The target was a bacterial YggS family pyridoxal phosphate-dependent enzyme.

Target sequence: MQEARAKIPLLPSHLRWHFIGHLQKNKIRHALPLFEMIHSVDSLGLAQAIDRIAQEDGLHLRILLEVNVAGEGSKFGFKTTTLRAELESLLMLSRLSIEGLMCIPPLAEEPEASRRYFVELRELRDAIEKEFQVKLPQLSMGMTNDYSVAVEEGATLVRVGTAIFGERRRRNTD

Starting nanobody, numbered sequentially along the chain: QVQLQESGGGLVQAGGSLRLSCAASGNSYRIYVMGWYRQAPGKEREFVAAISRSGNTKYADSVKGRFTISRDNAKNTVYLQMNSLKPEDTAVYYCASNRGSYWGQGTQVTVSS

The structures and binding effects described here may be plausible, but all were computed and none was measured.

The first mutant, G to R at position 100 in CDR3, was predicted to bind more loosely than the starting design, which served as the template. The glycine had no steady contact with the target, and the mutant could not be placed reliably, so the contacts did not explain the loss. The template kept G100.

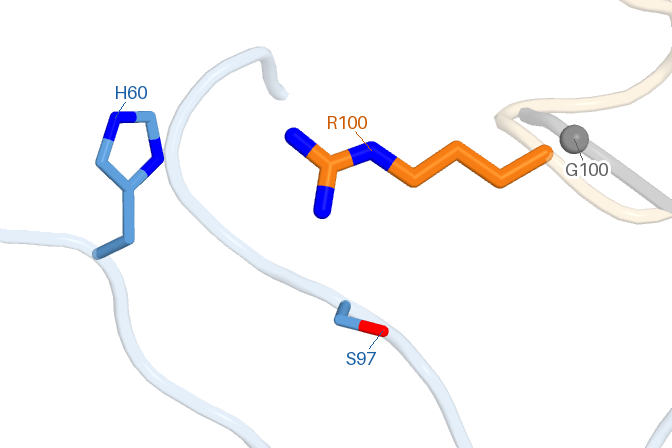
G to R at position 100, with the old residue in gray, the new side chain in orange and target H60 and S97 in blue. These views use one predicted model apiece and draw its polar contacts as dashes; the text goes by what most predictions agree on, which may be fewer bonds.

Substituting Y to E at position 32 in CDR1 and S to E at position 54 in CDR2 lowered predicted affinity sharply. Y32 had rested against target E88 and F132, while S54 had hydrogen-bonded to E88 through both backbone and side chain. No dependable pose emerged. Two new carboxylates beside an acidic target residue probably caused repulsion, and neither was kept.

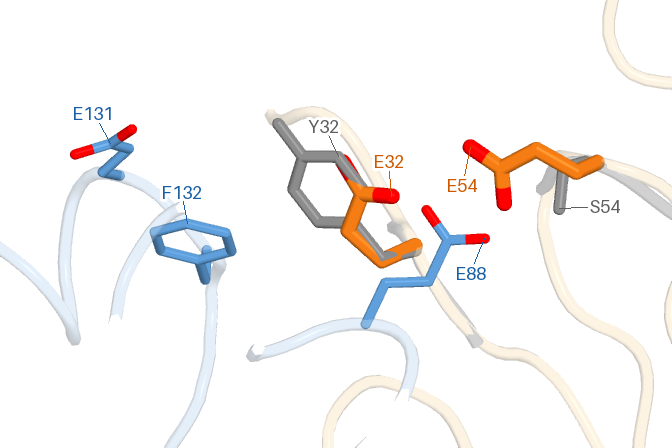
Y to E at position 32 and S to E at position 54, laid onto the template's pose beside target E88, E131 and F132.

The mutant with V to M at position 33 and S to Y at position 54 was modelled as a far weaker binder than the template and was dropped. V33, in CDR1, had packed against target L91 and M92, and S54 had bonded to target E88. Either larger side chain may have crowded this helical patch, though there was no reliable pose to show it.

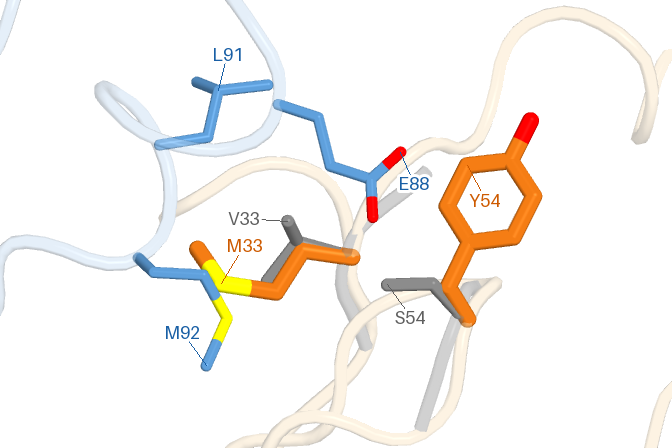
V to M at position 33 and S to Y at position 54, overlaid on the template's pose near target E88, L91 and M92.

With V to T at position 33 and I to V at position 51, binding was expected to be much looser. I51, in CDR2, had only grazed target M92. Threonine is about the size of valine but would bring a hydroxyl to the hydrophobic target pair L91 and M92. That was a plausible cost, although the pose was uncertain and position 51 could have contributed. The template stood.

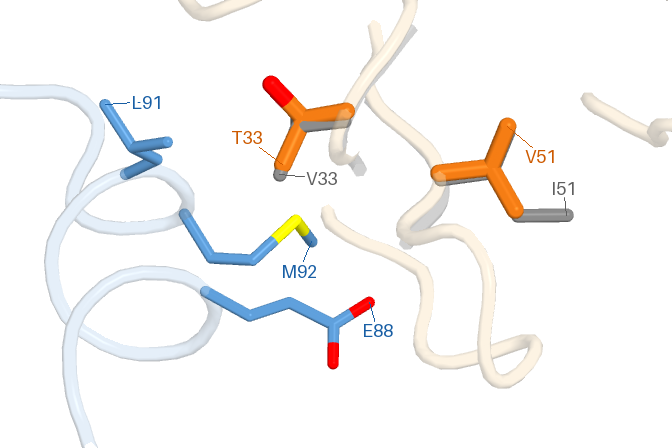
V to T at position 33 and I to V at position 51, with target E88, L91 and M92.

Changing N to G at position 27 and Y to F at position 102 left predicted affinity about the same. Both original residues had touched target Q133. Phenylalanine preserved that contact, suggesting that the tyrosine hydroxyl was dispensable, whereas glycine gave it up. Elsewhere, binder K58 gained packing against target M92, and binder S101 lost its packing against target K135. The pair was not adopted.

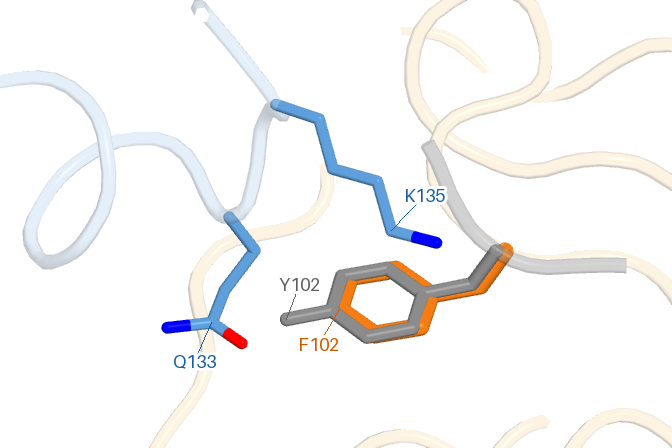
Y to F at position 102, beside target Q133 and K135.

The mutant carrying N to F at position 98 was a far weaker binder in the prediction and was discarded. N98, in CDR3, had lain against target L91 and V134 and hydrogen-bonded to the backbone of target F132 and Q133. Phenylalanine could not be modelled in a convincing complex, perhaps because its ring was too large for that space, hydrophobic neighbours notwithstanding.

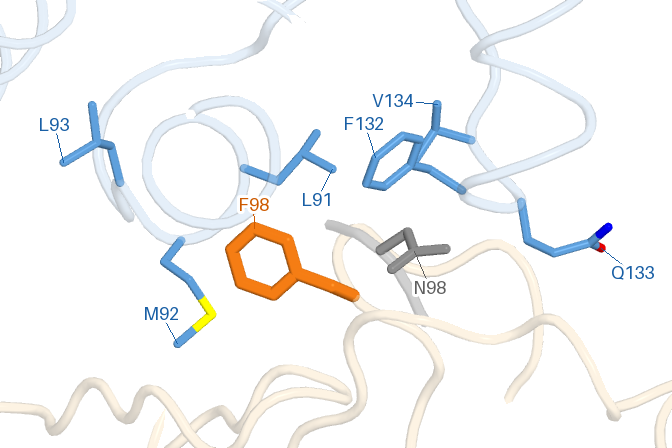
N to F at position 98, among target L91, M92, F132, Q133 and V134.

After S to W at position 101, computed binding was looser than the template's, so serine stayed. S101 had packed against target V134 and K135, with hydrogen bonds to K135 that involved the main chains of both partners. A bulky indole might have obstructed such a close approach, but the mutant's placement was too uncertain to tell.

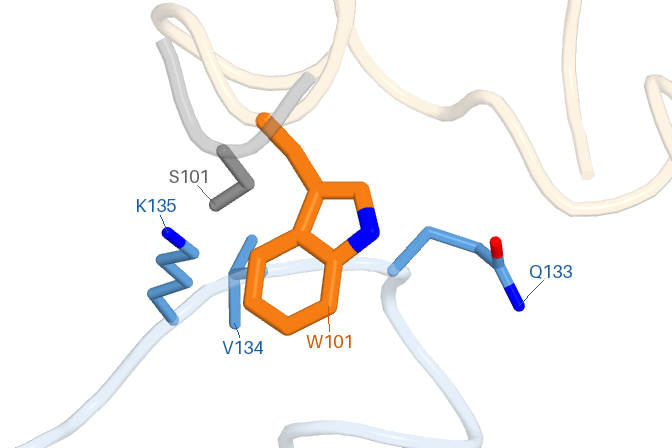
S to W at position 101, near target Q133, V134 and K135.

Combining V to K at position 33 with T to Y at position 57 cut predicted affinity steeply. T57, in CDR2, had made only glancing contact with target M92, and the mutant had no trustworthy pose. Burying a charge where valine had met target L91 and M92 seemed the likelier problem, though the substitutions were not separated. Both were left behind.

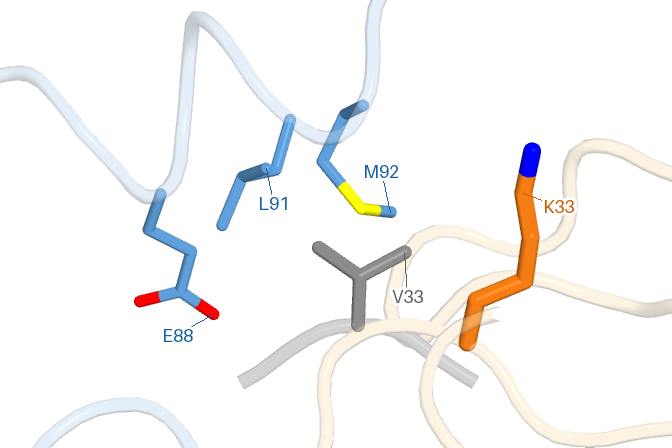
V to K at position 33, with target E88, L91 and M92.

The mutant with N to Y at position 56 was predicted to be a weaker binder and was set aside. Old and new side chains alike only brushed target M92. However, nearby binder S52 lost its hydrogen bond to target E88, so the ring may have acted indirectly by shifting CDR2.

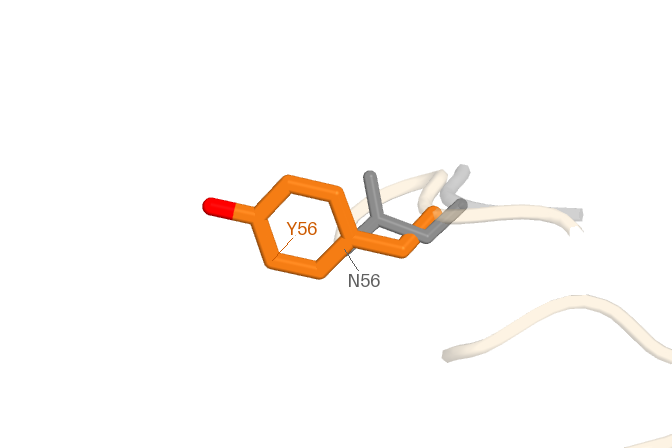
N to Y at position 56, with no target residue close enough to be drawn.

With Y to F at position 32 and R to N at position 99, the binder was predicted to be tighter, and this mutant became the template. F32 retained the packing against target E88 and F132 without a hydroxyl. R99 had lain against target L91 and S94 and bonded to the backbone of L93, S94 and L96. The shorter N99 still touched L91 and bonded to the target backbone at L91, L93 and L96. Binder R30 also gained contact with target E131. A compact amide may have suited this stretch of backbone better than a long, flexible cation, but the gain belonged to the pair.

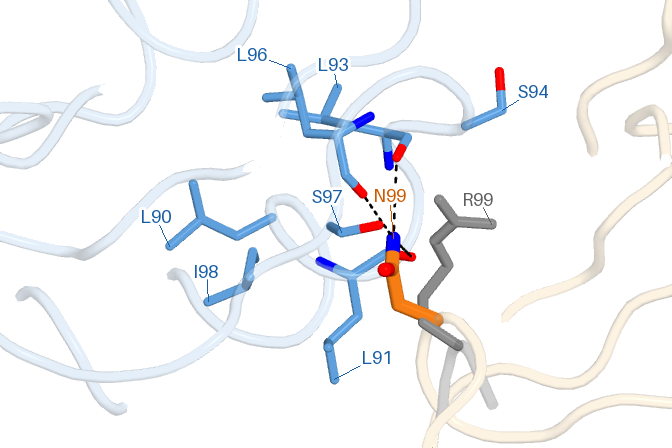
R to N at position 99, with target residues including L91, L93, S94 and L96.

Substituting S to T at position 52 and S to Q at position 101 lowered modelled affinity relative to the new template, which was retained. T52 still packed against target E88 and M92 but lacked serine's hydrogen bond to E88. Q101 kept the packing and backbone bond at target K135 while losing V134. Binder V33 gained contact with E88, but binder V2, R30 and A50 lost target Q133, E131 and M92, respectively. The missing hydrogen bond was one plausible cause.

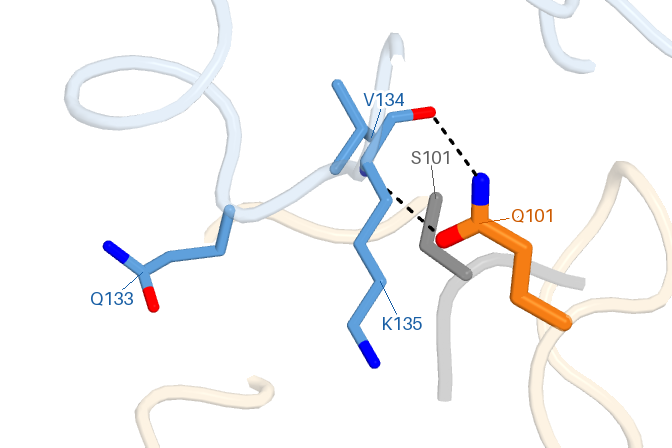
S to Q at position 101, beside target Q133, V134 and K135.

The mutant pairing N to A at position 98 with S to Q at position 101 was a stronger binder by computation and became the template. A98 kept only the contact with target L91, giving up V134 and the backbone bonds to F132 and Q133. Q101, like serine, packed against target V134 and K135 and bonded to the K135 backbone.

Binder Y29, F32 and N99 gained contacts with target Q133, L91 and S97, respectively, while binder V2 and N27 left Q133 and binder R30 left E131. A smaller residue at 98 may have let the loops settle differently, which would fit the poor result with phenylalanine, although alanine was never tested alone.

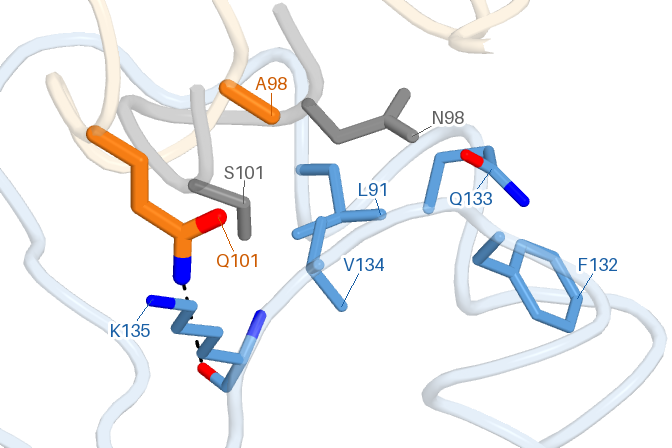
N to A at position 98 and S to Q at position 101, with target L91, F132, Q133, V134 and K135.

On this template, G to R at position 100 gave tighter predicted binding and was carried forward. Where glycine had made no lasting contact, arginine packed against target S94 and hydrogen-bonded to the backbone of target L96, although binder Q101 lost target V134. The same substitution had hurt the starting design, where it sat next to binder R99. Replacing that arginine may have freed room near S94 or removed repulsion, but other positions had changed too.

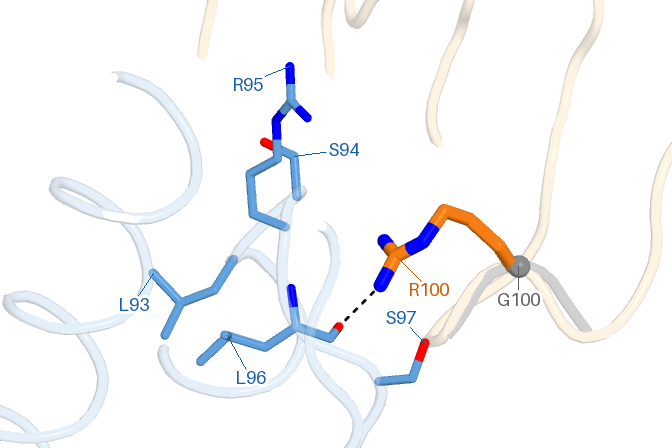
G to R at position 100, alongside target L93, S94, R95, L96 and S97.

Changing S to T at position 52 and R to S at position 53 kept computed affinity roughly level, and the template stood. T52 again held its packing against target E88 and M92 but lost the hydrogen bond to E88. S53 preserved arginine's main-chain bond to E88 and added one from its hydroxyl, possibly in compensation. Binder F32 traded target E88 and L91 for E131 and Q133, binder V33 gained E88, and binder S54 lost its main-chain bond to E88.

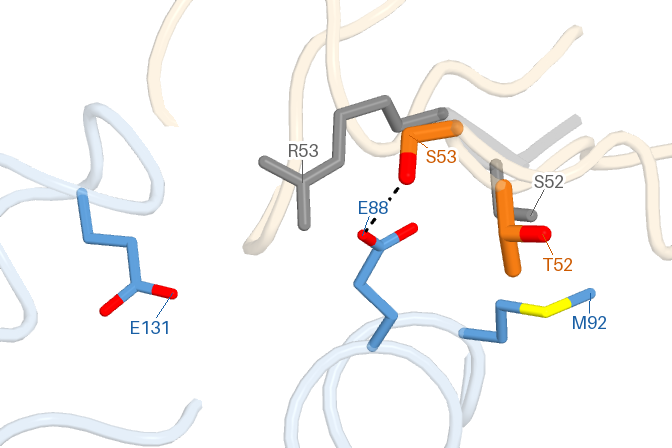
S to T at position 52 and R to S at position 53, near target E88, M92 and E131.

The mutant with S to M at position 52 and R to N at position 53 was modelled as a weaker binder and was not kept. M52 packed against target E88 and M92 without serine's hydrogen bond, and N53 retained only the main-chain bond to E88. Binder F32 lost target L91, while binder R100 gained a bond to the backbone of target L93. This time nothing replaced the hydroxyl at E88, which may explain the decline.

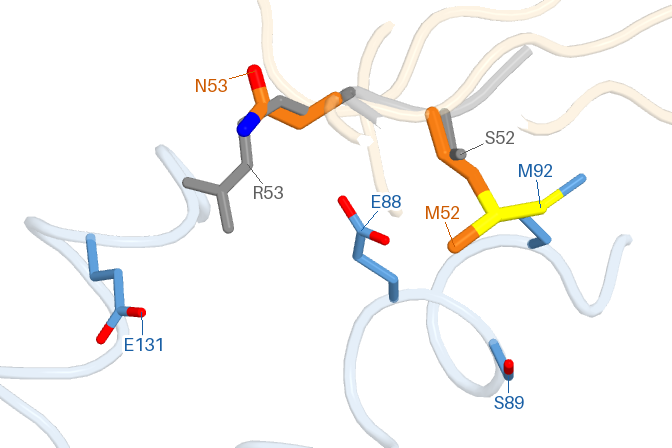
S to M at position 52 and R to N at position 53, with target E88, S89, M92 and E131.

The best design overall carried Y to F at position 32, N to A at position 98, R to N at position 99, G to R at position 100 and S to Q at position 101. It was predicted to bind far better than the start, with moderate confidence in the modelled interface. In that model, binder N99 lay against target S97, I98 and V134 and bonded to the I98 backbone.

Final sequence: QVQLQESGGGLVQAGGSLRLSCAASGNSYRIFVMGWYRQAPGKEREFVAAISRSGNTKYADSVKGRFTISRDNAKNTVYLQMNSLKPEDTAVYYCASANRQYWGQGTQVTVSS

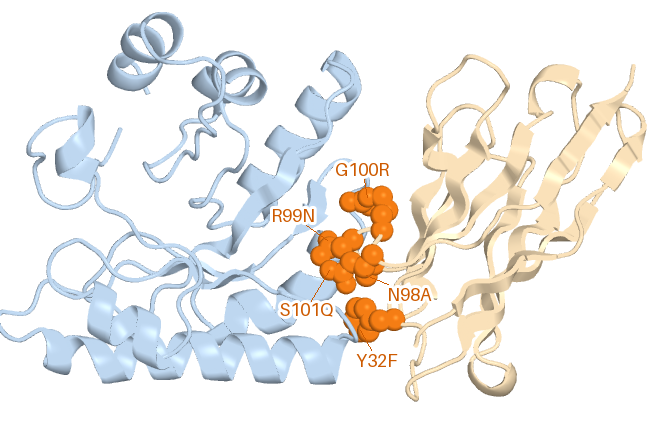
The final complex, with the target in pale blue, the binder in pale orange and side chains that differ from the start as orange spheres.

Against this target, the predictions favored hydrophobic cover for L91, M92 and F132, supplied by an aromatic ring at binder position 32 and valine at 33. Every mutant that replaced that valine fared far worse, though each carried a second substitution. Target E88 was best served by small hydroxyl-bearing residues in CDR2, as with serine at 52 and 54, and binder K58 retained a salt bridge to target D51.

In CDR3, the predictions favored a small residue at 98, asparagine at 99 and arginine at 100 along target S94 to I98, and serine or glutamine at 101 to bond with the backbone of target K135. They argued against bulky aromatics at binder positions 56, 98 and 101, acidic residues facing target E88, losing a hydrogen bond to E88 without replacing it, and adding arginine at 100 to the otherwise unchanged starting loop.